Reshaping a minibinder against a META domain-containing protein

A loop glutamate stands out in the binding site of this META domain-containing protein, where it meets both aromatic and positively charged side chains of a 70-residue helical minibinder. Every structure and outcome described here is a computer model's estimate, and none comes from an experiment.

Target sequence: MKYTIQAILLFFFLGLTSCLPTKTVTESKTVTSEISDLSGKWNIDDGGDYIIFEDATKKMVMKTACGIITADYTKINQAIIFNHLKQVNSDCEIPQNMIQNLQKTAYFKVKSSNQITFYDEAHLEKLTLKLIK

Starting binder sequence: SREERRNYLLARLLRLRTRLKDMKEASPNGPNGERFSRLIARIEELIEALQRGEDDEELFRRVEAFLAAV

The two are predicted to dock like this:
């Protein structure tokens, strides 16, 4: 009888200490292992414009006939958002729909080995990219 | 599809997190700093749950309810 009481107390203390989320967090390999690497140069909508992604830094640069758009992005699985869009060295107005398409992008789908399409929250296509090289 | 819904919910959470982080940086001594920090922590918990590939309808509805309330 005395040892059963002592065993319960030890289990209770171990339970409190062992139930800390640290074990779960430590063993949780972040399943954020991203499915696709966007790094590279991509043609936009079969036009002369292109985007360069650098997944290591999460920076993107878009080159248009009118100038350059830079942004950082966050990507988890196929979810992707573009942040802090900046226009640089603009010789003319970059079309508003291009800026809106970047702002509205929510996720992408892989269409082939060298093609991805970006979609908004309403599931409408915003950009189609084809890998260069 | 269930994967599209997960990705769209992730994107909404990520966008809100960026807005909250930007608002904190814009007003570091503002009265809402602690509230923004709590919201960001909640968002990170929801992102981790979605990333684990839990395709639980209850999780998705919980995320949708959170986004609607903010």
């Amino acid at each position: 009888m005395k040892y059963t009481i002592q065993a319960i107390l030890l289990f209770f203390f171990l339970g409190l200490t062992s139930c800390l989320p640290t074990k779960t967090v430590t063993e949780s390999k972040t399943v954020t292992s991203e499915i696709s690497d966007l790094s590279g140069k991509w043609n936009i909508d079969d036009g002369g414009d292109y985007i360069i992604f650098e997944d290591a830094t999460k920076k993107m640069v878009m080159k248009t006939a009118c100038g350059i758009i830079t942004a950082d992005y966050t990507k988890i699985n196929q979810a992707i958002i573009f942040n802090h869009l900046k226009q640089v060295n603009s010789d003319c107005e970059i079309p508003q729909n291009m800026i809106q398409n970047l702002q509205k992008t929510a996720y992408f789908k892989v269409k082939s080995s060298n093609q991805i399409t970006f979609y908004d929250e309403a599931h409408l296509e915003k950009l189609t990219l084809k890998l260069i090289k | 599809s269930r994967e599209e819904r997960r990705n769209y919910l992730l994107a909404r959470l990520l966008r809100l997190r960026t807005r909250l982080k930007d608002m904190k940086e814009a007003s570091p001594n503002g009265p809402n700093g602690e509230r923004f920090s709590r919201l960001i922590a909640r968002i990170e918990e929801l992102i981790e749950a979605l990333q684990r590939g839990e395709d639980d309808e209850e999780l998705f509805r919980r995320v949708e309810a959170f986004l609607a309330a903010v």

The binder's first helix lies across target strands bearing Ile76, Ala79, Ile81, Ala106 and Tyr107, and reaches the loop residues His84 and Glu121. Each design is made from the current lead, the best sequence so far, and compared with it.

The first design makes the swap E3R on the first helix, where binder Glu3 only grazes target Gln78. It ranks lower. Arg3 grazes the same residue, so the contacts do not explain the loss.

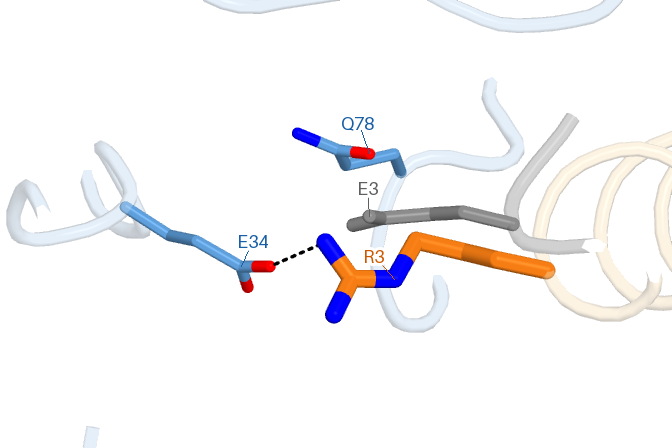
E3R beside target Glu34 and Gln78, with the old side chain gray, the new one orange and target residues blue. In every panel, a dashed line is a polar contact in that particular model; the text goes by what most predictions agree on, which may be fewer bonds.

The next design pairs A11L with D22L. Binder Ala11 rests on target Ala106, while Asp22 lies against target His84 and hydrogen-bonds to it. Predicted binding is much weaker, and the binder cannot be placed reliably. Leucine may be too bulky at position 11, and at 22 it cannot make the hydrogen bond; either could be responsible.

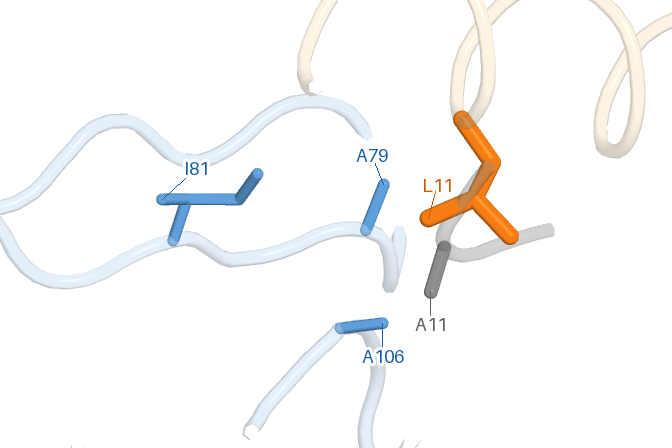
A11L with target Ala79, Ile81 and Ala106.

G53N changes a binder loop glycine that has no lasting contact with the target. The rank is essentially unchanged, and the swap is not kept. Asn53 also finds no regular partner, which probably explains the tolerance.

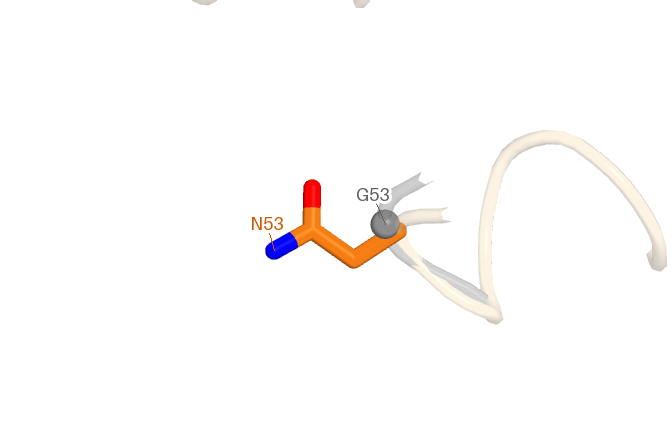
G53N, with no target residue near enough to draw.

L10I and T18A come together. Binder Leu10 sits against target Ile76 and Ala79, and Thr18 touches and hydrogen-bonds to target Asn83. The design ranks about level with the current lead, which stays. Ile10 keeps the same hydrophobic partners, while Ala18 only brushes Asn83, suggesting that this hydrogen bond is dispensable.

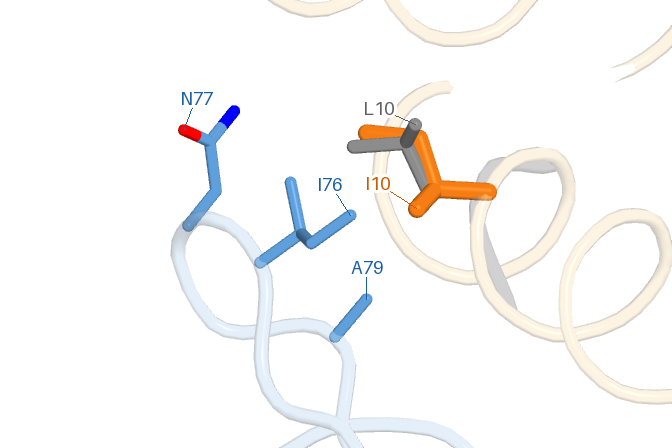
L10I with target Ile76, Asn77 and Ala79.

In L14K, lysine replaces the binder leucine that lies on target Thr74, Ile76 and Ile81. The swap is predicted to weaken binding greatly. No dependable pose emerges, plausibly because burying a charge among isoleucines strips it of water without offering a partner.

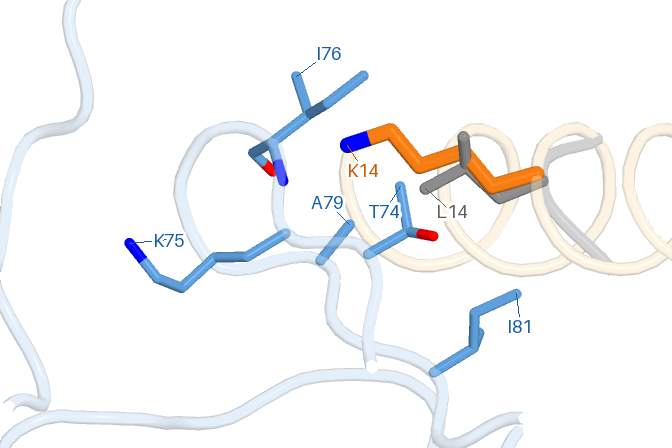
L14K laid onto the earlier pose, with target Thr74, Ile76, Ala79 and Ile81.

E3D shortens binder Glu3, with its glancing contact to target Gln78. Predicted binding stays about the same, and glutamate is retained. Asp3 has no persistent contact, so that touch seems unimportant. Since arginine ranks lower here, charge may matter more than reach.

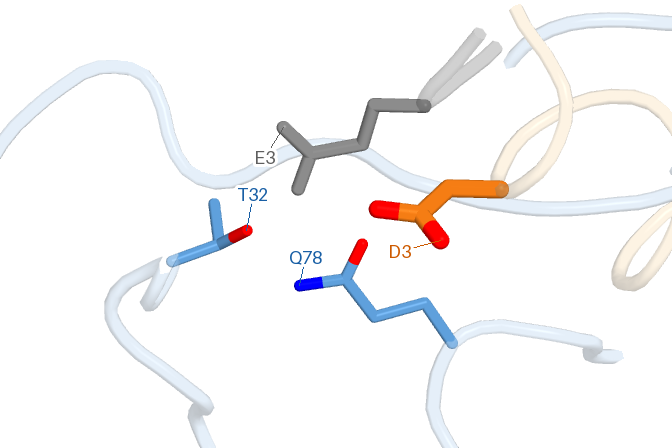
E3D near target Thr32 and Gln78.

T18K replaces binder Thr18, the hydrogen-bond partner of target Asn83. This design ranks far lower. Lys18 still meets Asn83 but without the bond; elsewhere, binder Asn7 leaves target Ala79 and Asp22 loses its hydrogen bond to target His84. Because alanine is tolerated, the likelier cause is a long, charged side chain disturbing how the helix sits.

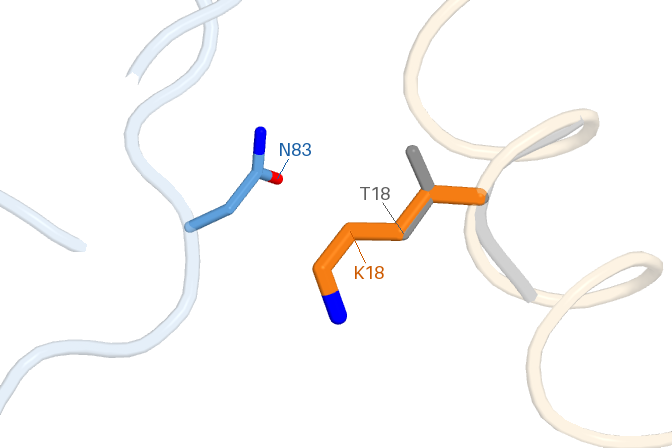
T18K beside target Asn83, with the old binder laid onto the new pose.

Another design combines R15S and R52Q. Binder Arg15 lies on target Ile81, hydrogen-bonds to the backbone of Gln103 and Thr105, and forms a salt bridge with Glu121. Arg52, on the binder's second helix, has no consistent target partner. Predicted binding is far weaker, with no trustworthy pose. Serine is too short and lacks the charge to reproduce the Arg15 network, making R15S the likelier cause, although it is not tested alone.

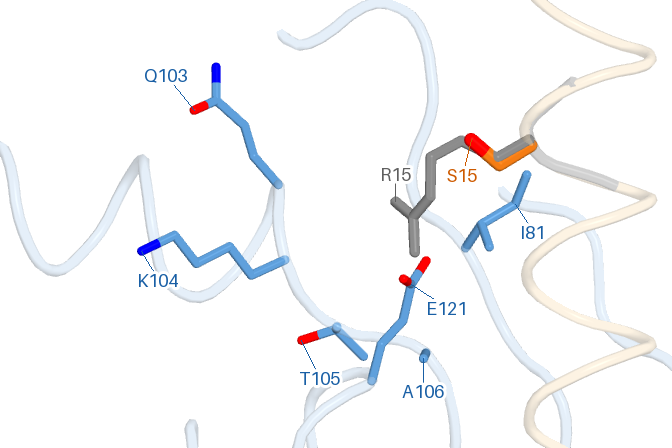
R15S laid onto the earlier pose, with target Ile81, Gln103, Thr105 and Glu121.

E4M accompanies A11G. Binder Glu4 contacts target Tyr107 and forms a salt bridge with Lys109, while Ala11 sits on target Ala106. The pair ranks much lower. Met4 meets Tyr107 and His123 with no salt bridge, and Gly11 only skims Ala79, Ile81 and Ala106. Binder Tyr8 gains contact with Tyr107, and Asn7 loses Ala79. Glycine may leave a hollow and loosen the helix, but the effects are not separated.

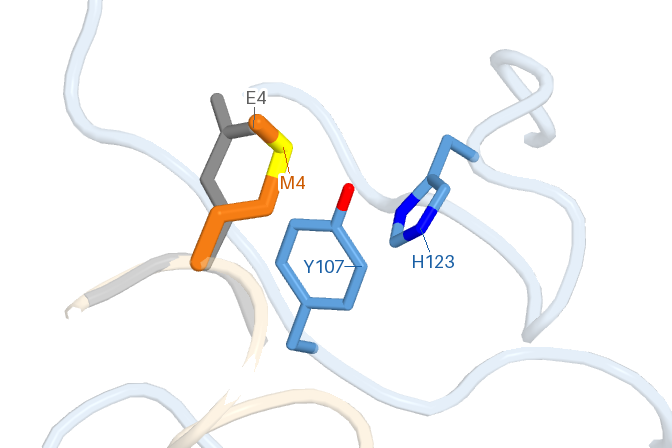
E4M with target Tyr107 and His123, the old binder laid onto the new pose.

E4Y with R15E alters the binder's salt-bridge partners for target Lys109 and Glu121, respectively. Together they are predicted to weaken binding sharply, and the binder's placement becomes uncertain. Glu15 would face a like charge and could not donate hydrogen bonds to the target backbone, a plausible cause, though the tyrosine may contribute.

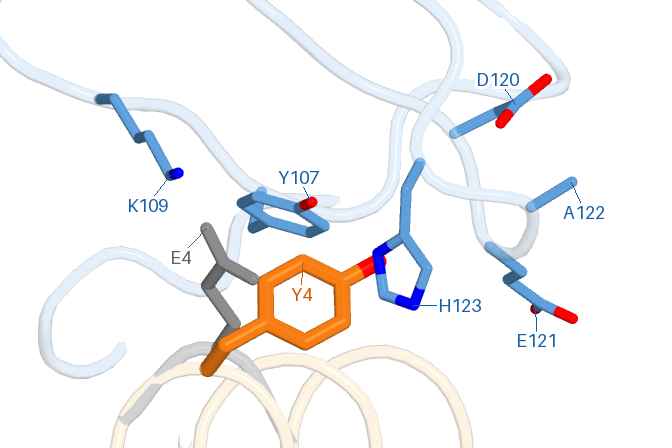
E4Y laid onto the earlier pose, with target Tyr107, Lys109, Glu121 and His123.

N7L and L14M change binder Asn7, which lies against target Gln78, Ala79 and Tyr107, and Leu14, on target Thr74, Ile76 and Ile81. Predicted binding is stronger, and this design becomes the current lead. Leu7 offers a nonpolar surface to the same neighbours, while Met14 keeps the old contacts and adds Ala79 and Ile80. Flexible methionine may follow the strand surface more closely, and leucine may suit the tyrosine ring, but neither can be credited alone.

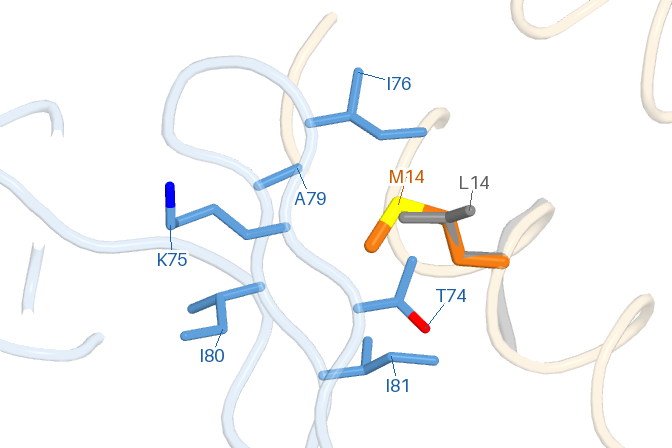
L14M with target Thr74, Ile76, Ala79, Ile80 and Ile81.

On this new background, E4T replaces the binder glutamate that touches target Tyr107 and pairs with Lys109. The rank hardly moves, so Glu4 stays. Thr4 contacts Tyr107 and His123, implying that the salt bridge is replaceable. That also shifts suspicion in the earlier pairs toward A11G and R15E.

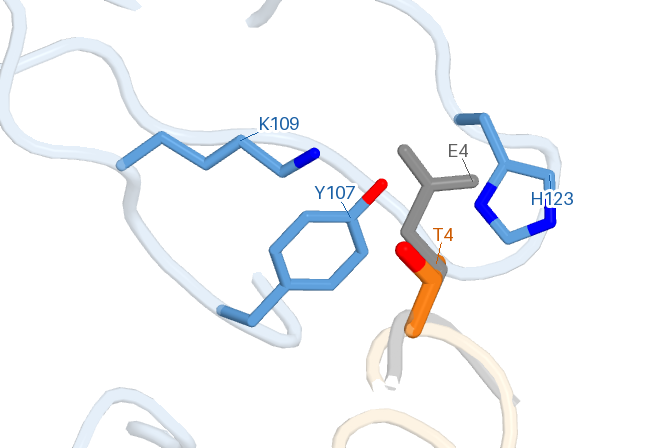
E4T with target Tyr107, Lys109 and His123.

E4Q and L7V alter the same glutamate and the binder leucine against target Gln78, Ala79 and Tyr107. The result ranks far below the current lead. Gln4 makes only faint contact with Tyr107 and His123, Val7 keeps the leucine's partners, and binder Arg12 loses target Glu121. Valine is shorter and less suited to a helix, so it may fit poorly, although a cost from glutamine cannot be excluded.

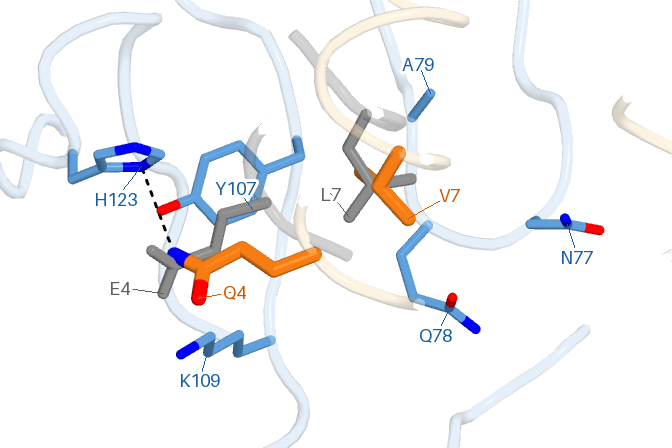
L7V and E4Q with target Gln78, Ala79, Tyr107, Lys109 and His123.

Y8V replaces binder Tyr8, which in the current lead leans on target Glu121 and His123. The swap is predicted to strengthen binding and is carried forward. Val8 keeps Glu121 and trades His123 for Tyr107. A compact nonpolar side chain may settle beside that ring more easily than a second tyrosine does.

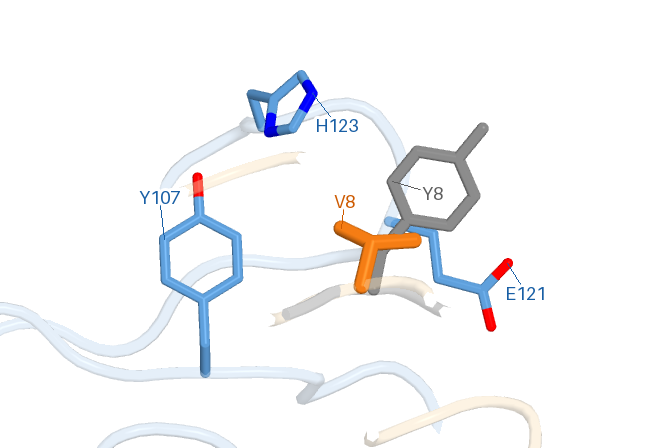
Y8V with target Tyr107, Glu121 and His123.

R17P and Q51N involve both helices. Binder Arg17 lightly touches target Thr74, and Gln51, on the second helix, rests on target Ile76. Predicted binding is much weaker. Pro17 has no stable contact, and Asn51 leaves Ile76 to hydrogen-bond with target Asn77. Binder Met14 gains target Lys75, while Asp22 no longer lies snugly against His84. Proline may distort the first helix, though the lost Ile76 contact could also matter.

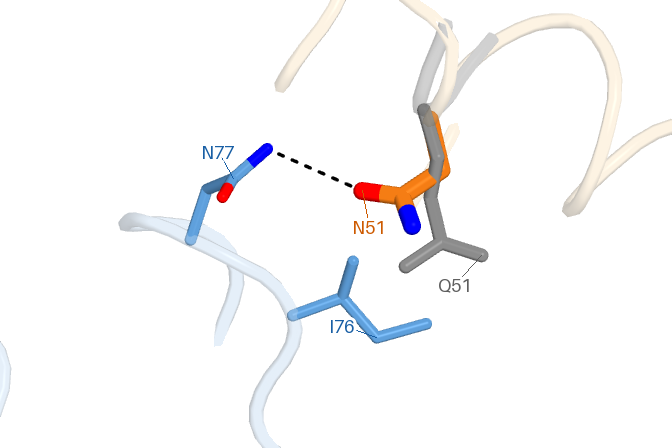
Q51N with target Ile76 and Asn77.

E4R reverses the charge of binder Glu4, beside target Tyr107 and Lys109. The design ranks about the same and is not adopted. Like threonine, Arg4 contacts Tyr107 and His123, again suggesting that pairing with Lys109 is optional.

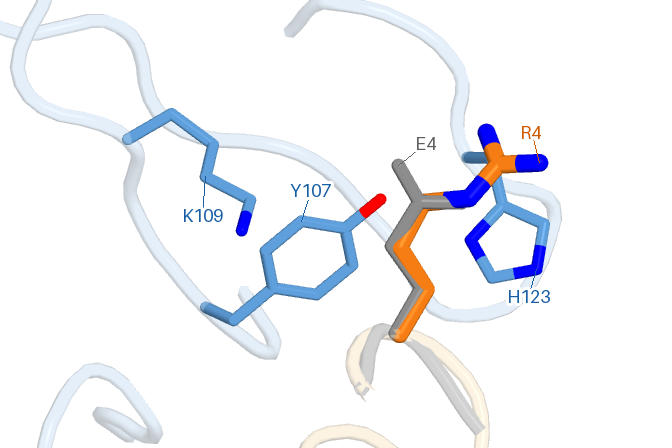
E4R with target Tyr107, Lys109 and His123.

The best design overall carries N7L, Y8V and L14M. It ranks far higher than the start, and its interface is predicted with confidence.

Final binder sequence: SREERRLVLLARLMRLRTRLKDMKEASPNGPNGERFSRLIARIEELIEALQRGEDDEELFRRVEAFLAAV

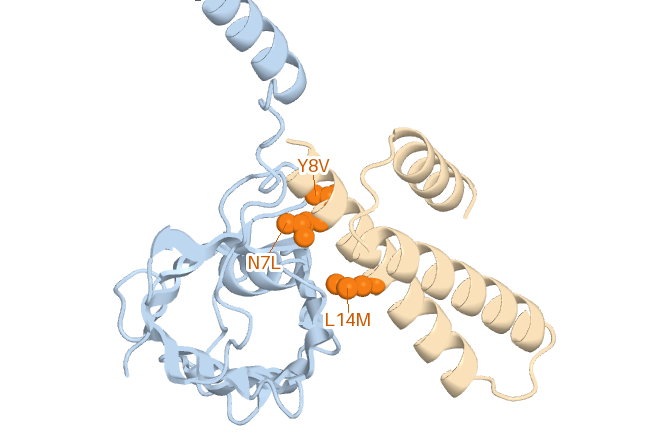
The final complex, with the target pale blue, the binder pale orange and side chains that differ from the start as orange spheres.

The predictions favor a binder helix with a closely fitted nonpolar face. Leucine at 7 and valine at 8 meet target Tyr107, leucine or isoleucine at 10 covers Ile76 and Ala79, alanine at 11 fits against Ala106, and methionine at 14 spreads over the patch around Ile76 and Ile81. Support for Leu7 and Met14 comes from their joint introduction. Around this face, the favored designs keep binder Arg15 for target Glu121 and the backbone of Gln103 to Thr105, a small residue at 18 beside Asn83, Asp22 for His84, and Gln51 against Ile76.

Binder position 4 accepts glutamate, threonine or arginine, and loop position 53 accepts asparagine. The predictions disfavor lysine at 14 or 18 and, less severely, arginine at 3. On the less direct evidence of paired swaps, they also argue against replacing Arg15, enlarging or shrinking Ala11, shortening Leu7 to valine, or putting proline into the helix that carries the interface.